# Antibody variants against a lactoylglutathione lyase family enzyme

The target was a catechol 2,3-dioxygenase-like lactoylglutathione lyase family enzyme from Actinomycetes.

Target sequence: MNPQPRFTLAATTLDAPDAHELAQFYQGLLGWPMRKVEPGWVEIAPPDGSPGLSFQTEPLFARPRWPSTRSEQQMMMHLDIEVNDLSSAVEHALALGATVADFQPQDDVRVLFDPAGHPFCLFVRTGPSA

Starting antibody Fv, with heavy (HC) and light (LC) chains each numbered sequentially: VH: QVQLVQSGAEVKKPGSSVKVSCKASGYAFSNTLLSWVRQAPGQGLEYLGFILPIEDLRNYNEKFKGRVTITADKSTSTAYMELSSLRSEDTAVYYCARLLFNTDDEGHRAVWGQGTMVTVSS VL: DVVMTQSPLSLPVTLGQPASISCRSSQSLLLPGKNTRLNWFQQRPGQSPRRLIYKASNRDSGVPDRFSGSGSGTDFTLKISRVEAEDVGVYYCMQSMQLRPTFGQGTKLEIK

Structure prediction before any mutation:
């Protein structure tokens, strides 16, 4: 029998000027414990073993521009984070050091920037009740 | 150019209320925290609260809970601070300010309105 | 609430001499990675406040290099290396660790 290769997504890694500062923000936002803390590298993950986030110090980090321009660093990827209430989630994110983006294209999504300048989205699902 | 322009000075009697306006220009008013701070004559700065207009998110200093109301009109980019049940110790200059908490300051600066003197006297 | 305590409250200084203002917070403002949520403002007589320093040590745009901020944790200092006549005014520290900031009592700098 020939086993197929197995792939498991372990984490998404975000670059930052300071991995520890950015990890603190997402730890406070998501409530996930830190699994590993090293110089220039931090990991957080849900306790249930689901894929987490990793943070890497990048000395050449350039803040992404969103909306994009030709001459500036593009975001490339971003996080979509489901929340139960936009207003309270935005308040919580602001308390942790996020800012609200100037451009907001959708009413049920809020685009914010984390402390390193990564755009991310908070959203509520519109659908059947629980 | 970011500007915050406030309404003019007011003289009020104890027990009445005052509503100070703050017209913003030069930035995305709806998406940015706008704060209110006051300063009694010869005294320091005292934070009253803020509004984030896009979420109608309001937060007040507990000292003023029940007496202060902060609102915004997104269509005119104007914030308002109303203080009720005025007392003589509410005599102060009232400022609106964009204080930019925990923000990247690249291309951004903290900006204060010119202040509005509110005098409470019999 | 985080209480911010300034010292001294009155600071007479001779022109051209250094000045130093202390600010203490009732709890740590330090986050990992030197992200310290401490700001300094200057209010000249008859004017609105102006931000001088953010994140404890970063000068705001247009602030002269004679102003410097230092400190971490609970103890912070604003220094003016050589006081000039236009530096007269009241200086405030402000914490932005919590969503609702709080100010120190202010330090009145005067030329003696």
């Amino acid at each position: 029998m020939n086993p197929q290769p197995r792939f498991t997504l372990a984490a998404t890694t975000l670059d930052a000027p300071d991995a520890h500062e950015l990890a603190q923000f997402y730890q406070g936002l998501l409530g996930w414990p830190m699994r590993k803390v090293e110089p220039g590298w931090v990991e957080i993950a849900p306790p249930d073993g689901s894929p987490g986030l990793s943070f890497q110090t990048e000395p050449l980090f350039a803040r992404p521009r969103w909306p994009s321009t030709r001459s500036e660093q593009q975001m490339m990827m971003h996080l979509d984070i489901e929340v139960n209430d936009l207003s309270s989630a935005v308040e919580h994110a602001l308390a942790l050091g996020a800012t609200v983006a100037d451009f907001q294209p959708q009413d049920d999504v809020r685009v914010l920037f984390d402390p390193a300048g990564h755009p991310f989205c908070l959203f509520v699902r519109t659908g059947p009740s629980a | 150019q970011v500007q915050l322009v406030q309404s003019g000075a007011e003289v009020k009697k104890p027990g009445s209320s005052v509503k100070v306006s703050c017209k913003a220009s030069g930035y995305a008013f709806s998406n940015t925290l706008l704060s209110w701070v006051r300063q009694a004559p010869g005294q320091g700065l005292e934070y009253l609260g803020f509004i984030l207009p896009i979420e109608d998110l309001r937060n007040y200093n507990e000292k003023f809970k029940g007496r202060v109301t902060i609102t915004a009109d997104k269509s005119t980019s104007t914030a308002y601070m109303e203080l009720s049940s005025l007392r003589s110790e509410d005599t102060a200059v009232y400022y609106c300010a964009r204080l930019l908490f925990n923000t990247d300051d690249e291309g951004h600066r903290a900006v204060w309105g010119q202040g509005t003197m509110v005098t409470v006297s019999s | 609430d985080v209480v911010m305590t300034q010292s001294p409250l009155s600071l007479p200084v001779t022109l051209g001499q250094p000045a130093s203002i202390s600010c203490r917070s009732s709890q740590s403002l330090l986050l990992p990675g030197k992200n310290t949520r401490l700001n300094w403002f200057q209010q000249r007589p008859g004017q609105s406040p102006r931000r001088l320093i953010y994140k404890a040590s970063n000068r705001d745009s247009g602030v002269p290099d004679r102003f410097s901020g230092s400190g971490s944790g609970t103890d912070f200092t604003l220094k003016i290396s050589r006081v000039e006549a236009e530096d007269v005014g009241v200086y405030y520290c402000m914490q932005s660790m919590q969503l609702r900031p709080t100010f120190g009592q202010g330090t009145k700098l005067e030329i003696k």

Every structure and binding outcome here came from prediction, and none was measured.

## Trial 1: HC I54Q

We begin in CDR-H2, where glutamine replaced an isoleucine resting against target Q104 and R110. The variant was predicted to bind worse than the starting design, our baseline. It had no reliable pose, perhaps because a polar amide suited the carbon stretches of those side chains poorly.

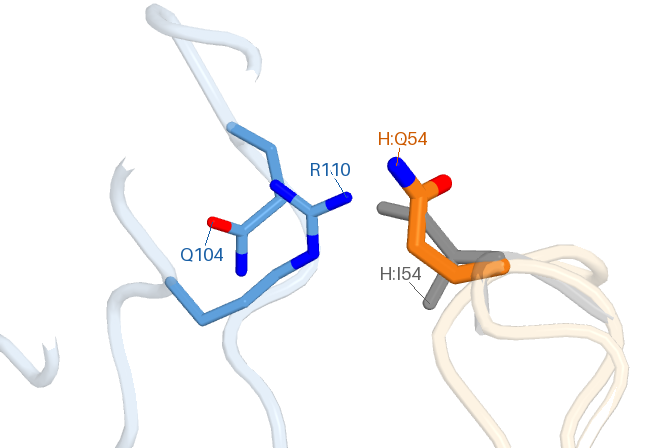
HC I54Q overlaid on the baseline pose, with the old side chain gray, the new one orange, and target Q104 and R110 blue. Only one of the repeated predictions is pictured each time, with dashes for its possible hydrogen bonds; the text follows the consensus of the predictions, so the two can differ.

## Trial 2: HC I54H

What about histidine for that same isoleucine beside target Q104 and R110? Binding was less likely, by the model. No dependable placement emerged, and a flat, polar ring may have been a poor substitute for a branched hydrocarbon.

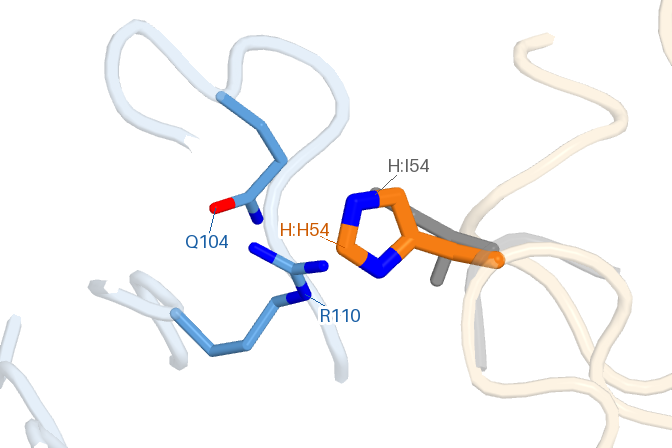
HC I54H overlaid on the baseline pose, with target Q104 and R110.

## Trial 3: HC N31V

In CDR-H1, valine replaced an asparagine that touched target V100 and D102 and hydrogen-bonded to the backbone of A101 and D102. This was predicted to bind worse. The pose was uncertain; valine probably surrendered those bonds without reaching far enough to compensate.

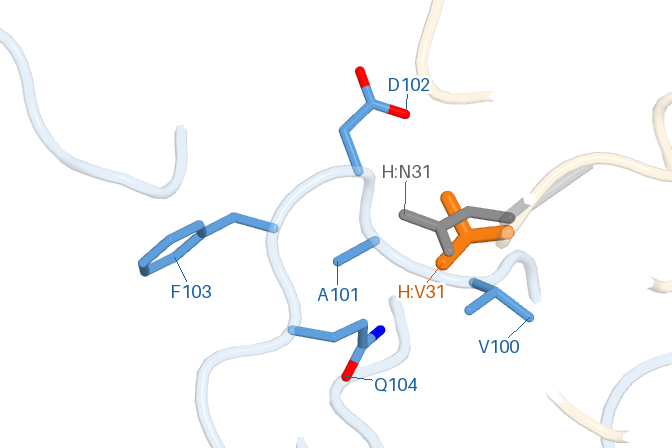
HC N31V with target V100 through Q104.

## Trial 4: HC D104G

Here a CDR-H3 aspartate, salt-bridged to target R63, became glycine. By the model, the variant was less likely to bind. Its placement was unresolved, and either the missing charge or a floppier loop could have been responsible.

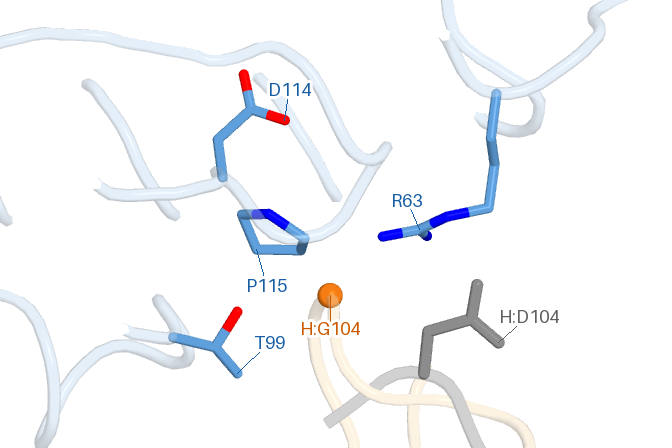
HC D104G overlaid on the baseline pose, with target R63, T99, D114 and P115.

## Trial 5: LC K55N

Over in CDR-L2, asparagine replaced a lysine with no consistent target contact. The antibody was predicted to bind worse, leaving the starting design as the baseline. There was no trustworthy pose, and the contacts did not explain why.

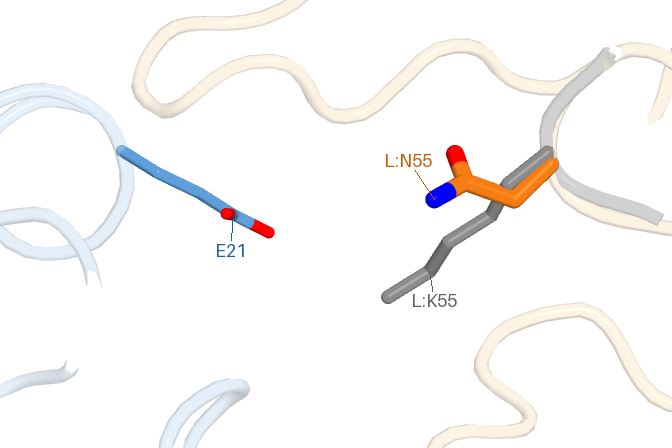
LC K55N overlaid on the baseline pose, with target E21.

## Trial 6: HC F101P

Proline replaced a CDR-H3 phenylalanine that only grazed target T99. This variant was predicted to bind better and became the baseline. Proline made no lasting contact, and HC E55 lost its touch on target V90, so any benefit may have come from shaping the loop.

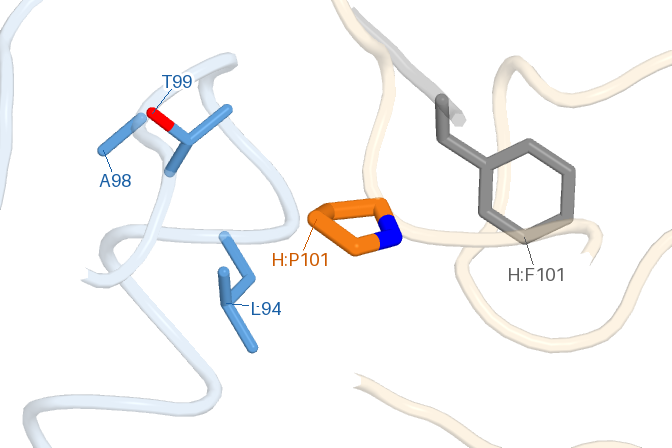
HC F101P with target L94, A98 and T99.

## Trial 7: HC A28Y

Next, a CDR-H1 alanine lying against target D102 became tyrosine. Predicted binding was about the same, and the edit was not kept. Tyrosine still met target D102, while HC D104 picked up packing against target R63. Apparently the ring fitted but added little.

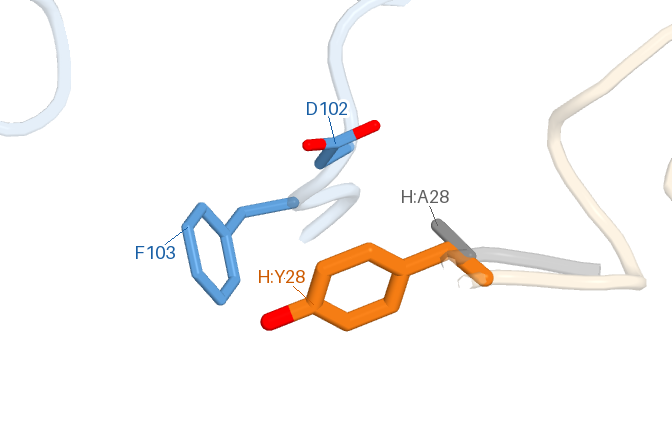
HC A28Y with target D102 and F103.

## Trial 8: HC E55I

Isoleucine replaced a CDR-H2 glutamate that touched target L86 and S87 and formed a salt bridge with R110. The variant was about as likely to bind, by the model, so the baseline stayed.

The pose shifted, placing isoleucine against target Q104 and R110. HC L52 reached target V100, HC I54 traded target R110 for D102, and HC N31 rearranged its hydrogen bonding to target D102. Fresh packing plausibly offset the lost charge pair.

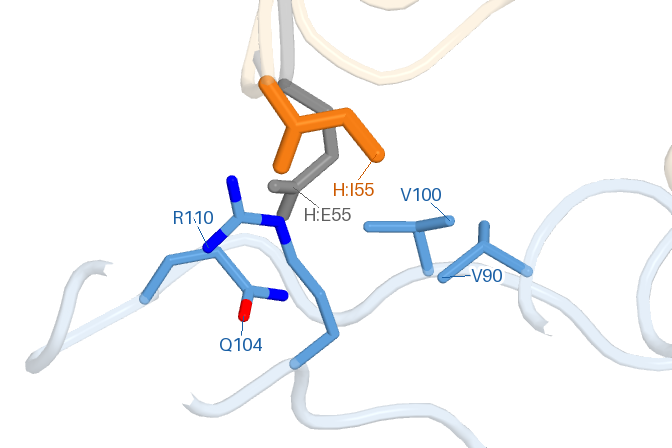
HC E55I with the old binder overlaid on the new pose, beside target V90, V100, Q104 and R110.

## Trial 9: HC L57W

Staying in CDR-H2, we come to a leucine against the target's helical E91, changed to tryptophan. It was predicted to bind far worse. No convincing pose remained, suggesting that the large ring fitted badly beside the helix.

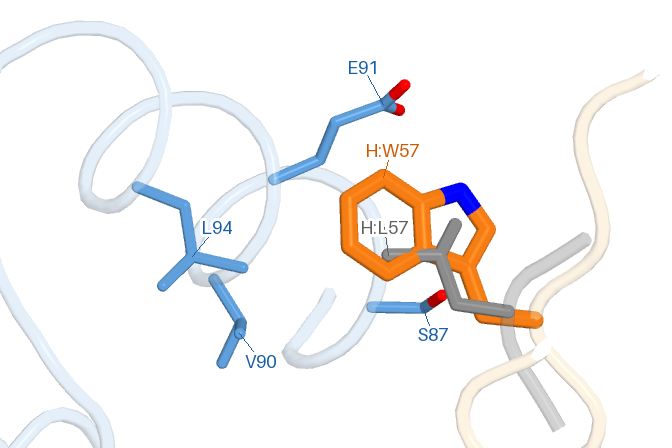
HC L57W overlaid on the baseline pose, with target S87, V90, E91 and L94.

## Trial 10: LC P32N

In CDR-L1, asparagine replaced a proline that touched target E21 in the baseline. By the model, this design was far more likely to bind, and it became the new baseline.

Asparagine nestled against target E21, Q24 and F25 and hydrogen-bonded to the backbone of L96. Its amide, able to bond where proline's ring could not, probably helped anchor the loop across two helical stretches. Elsewhere, HC N31 and HC E55 regained target V100 and V90 respectively, and HC N102 gained a hydrogen bond to target D102.

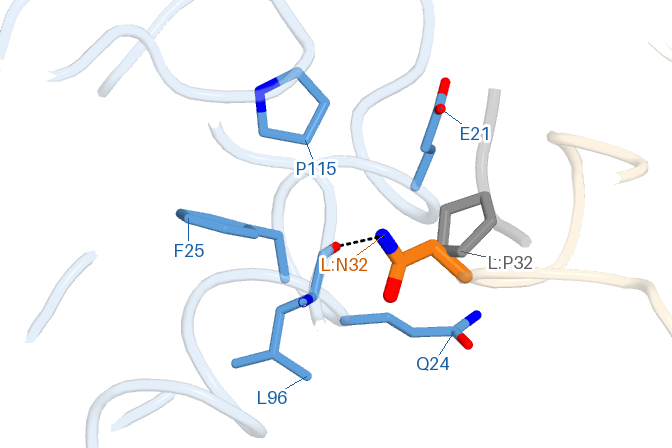
LC P32N with target E21, Q24, F25, L96 and P115.

## Trial 11: HC N31M

Now methionine replaced the asparagine that touched target V100 and bonded to the backbone of A101 and D102. It was predicted to bind about equally well and was not carried forward.

Methionine lay along target V100, D102 and Q104, while HC N102 lost hydrogen bonds to target T99 and D102. Recall valine at this position: the longer, flexible methionine may have repaid the lost bonds through packing where valine could not.

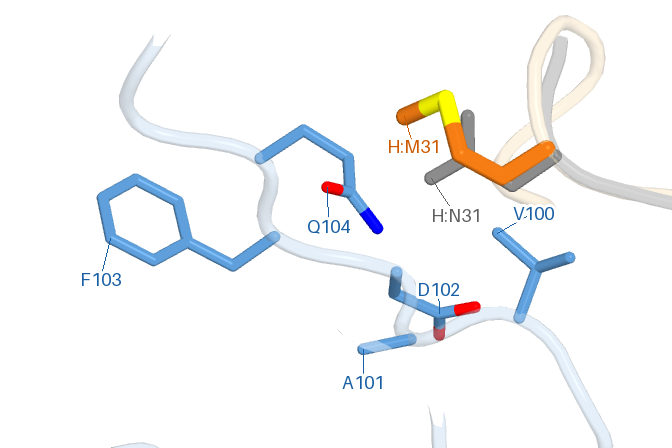
HC N31M with target V100 through Q104.

## Trial 12: LC K34L

Leucine replaced a CDR-L1 lysine that formed a salt bridge with target D18 and leaned on E21. Binding became far less likely, by the model. Leucine kept only the E21 contact, LC N32 lost target F25, and HC N102 lost its backbone hydrogen bond with target T99. This acidic patch seemed to need a positive partner.

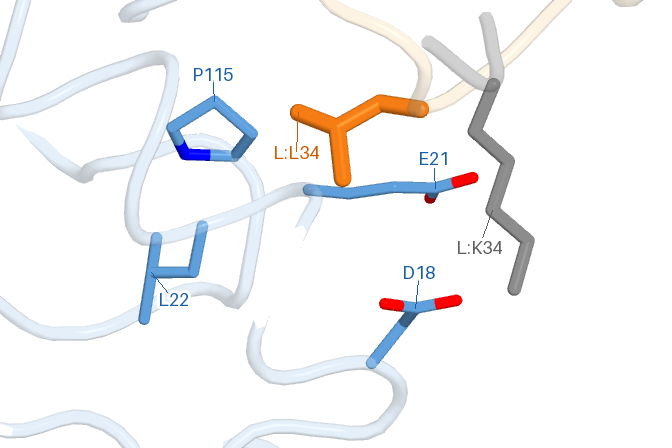
LC K34L with target D18, E21, L22 and P115.

## Trial 13: HC L57V

The leucine against target E91 next became valine. This antibody was predicted to bind far worse. Yet valine touched both target S87 and E91, and HC E55 gained hydrogen bonds to S87, so the contacts did not explain the drop. Taken with tryptophan, the result suggested a preference for leucine's size and shape.

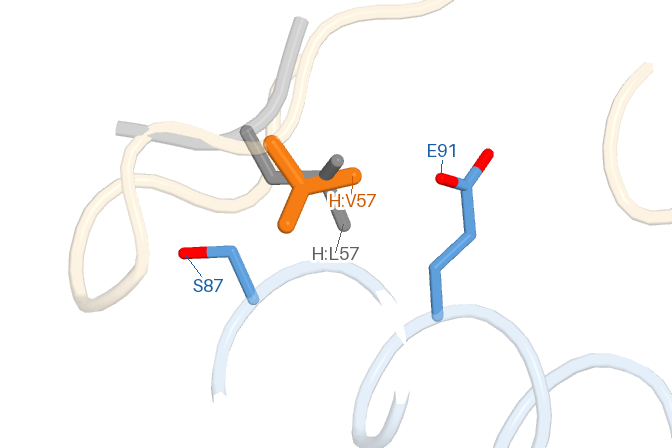
HC L57V with target S87 and E91.

## Trial 14: HC I54P

Proline took the place of the isoleucine against target Q104 and R110. By the model, the variant was far less likely to bind. It lacked a settled pose; proline may have distorted CDR-H2 while also removing isoleucine's packing.

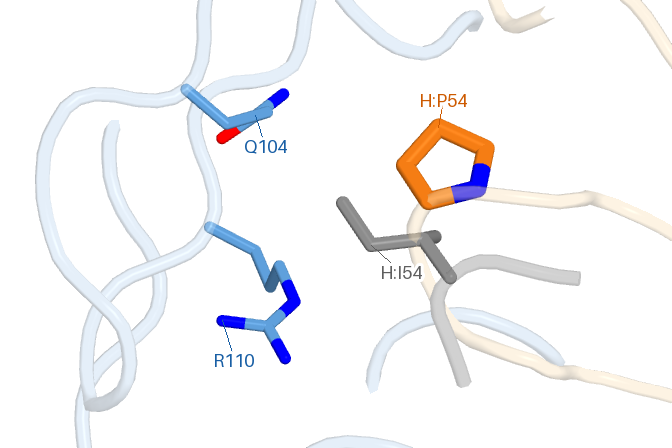
HC I54P with target Q104 and R110.

## Trial 15: HC T32H

Histidine replaced a CDR-H1 threonine that had no persistent target contact. The design was predicted to bind better and took over as the baseline. Histidine hydrogen-bonded to target D102, while HC N102 lost its bonds to target T99 and D102. The imidazole was perhaps a better-placed partner for that aspartate.

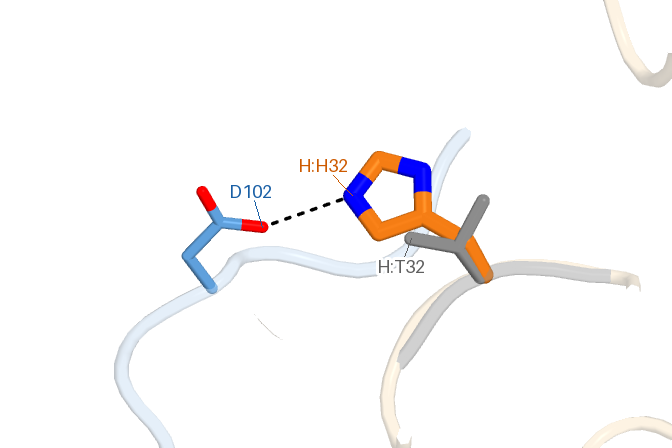
HC T32H with target D102.

## Trial 16: HC I54T

Threonine replaced the isoleucine, which now had a backbone hydrogen bond with target R110 alongside its packing against Q104 and R110. The result was predicted to bind far worse. Threonine merely brushed R110. It branches like isoleucine but is smaller and polar, so nonpolar bulk probably mattered, as the other substitutions here also suggested.

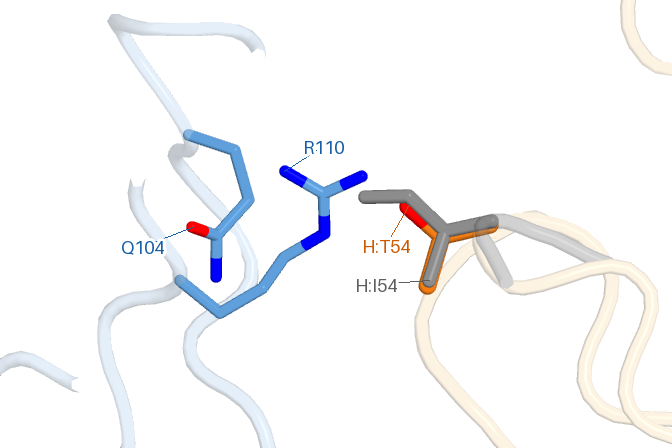
HC I54T with target Q104 and R110.

## Trial 17: HC L33Y

In CDR-H1, tyrosine replaced a leucine in faint contact with target L94. Binding was far less likely, by the model. No clear pose emerged, and so slight a contact hardly explained that, though the ring may have crowded neighbouring loops.

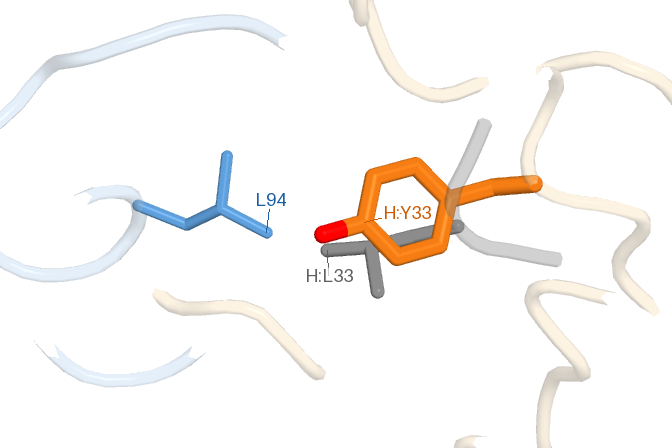
HC L33Y with target L94.

## The design with HC T32H/F101P and LC P32N

The best design carried HC T32H/F101P and LC P32N. It was predicted to bind far better than the start, with a confidently modelled interface.

Its sequence: VH: QVQLVQSGAEVKKPGSSVKVSCKASGYAFSNHLLSWVRQAPGQGLEYLGFILPIEDLRNYNEKFKGRVTITADKSTSTAYMELSSLRSEDTAVYYCARLLPNTDDEGHRAVWGQGTMVTVSS VL: DVVMTQSPLSLPVTLGQPASISCRSSQSLLLNGKNTRLNWFQQRPGQSPRRLIYKASNRDSGVPDRFSGSGSGTDFTLKISRVEAEDVGVYYCMQSMQLRPTFGQGTKLEIK

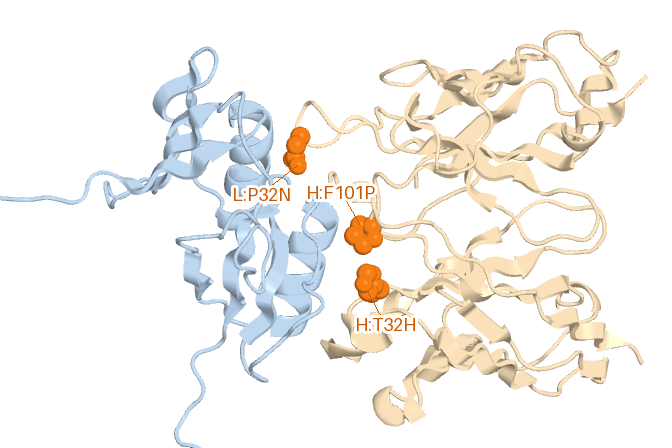
The whole final complex, with the target pale blue, the binder pale orange, and side chains differing from the start as orange spheres.

So what did this target want? On the light chain, the predictions favored asparagine at LC 32, reaching the backbone of target L96, and a positive charge at LC 34 opposite target D18. Leucines at LC 31 and LC 99 covered the target helix from E91 to L96.

On the heavy chain, they favored histidine at HC 32 bonding to target D102, proline at HC 101, isoleucine at HC 54 against target Q104 and R110, and leucine at HC 57 against target E91, which also hydrogen-bonded to HC N59. There was latitude for tyrosine at HC 28, methionine at HC 31 and isoleucine at HC 55.

The predictions argued against polar residues or proline at HC 54, resizing HC 57, valine at HC 31, tyrosine at HC 33 and removing the charge at LC 34. In the starting design, HC D104G and LC K55N also weakened predicted binding, and the latter showed that a residue could matter without steadily touching the target.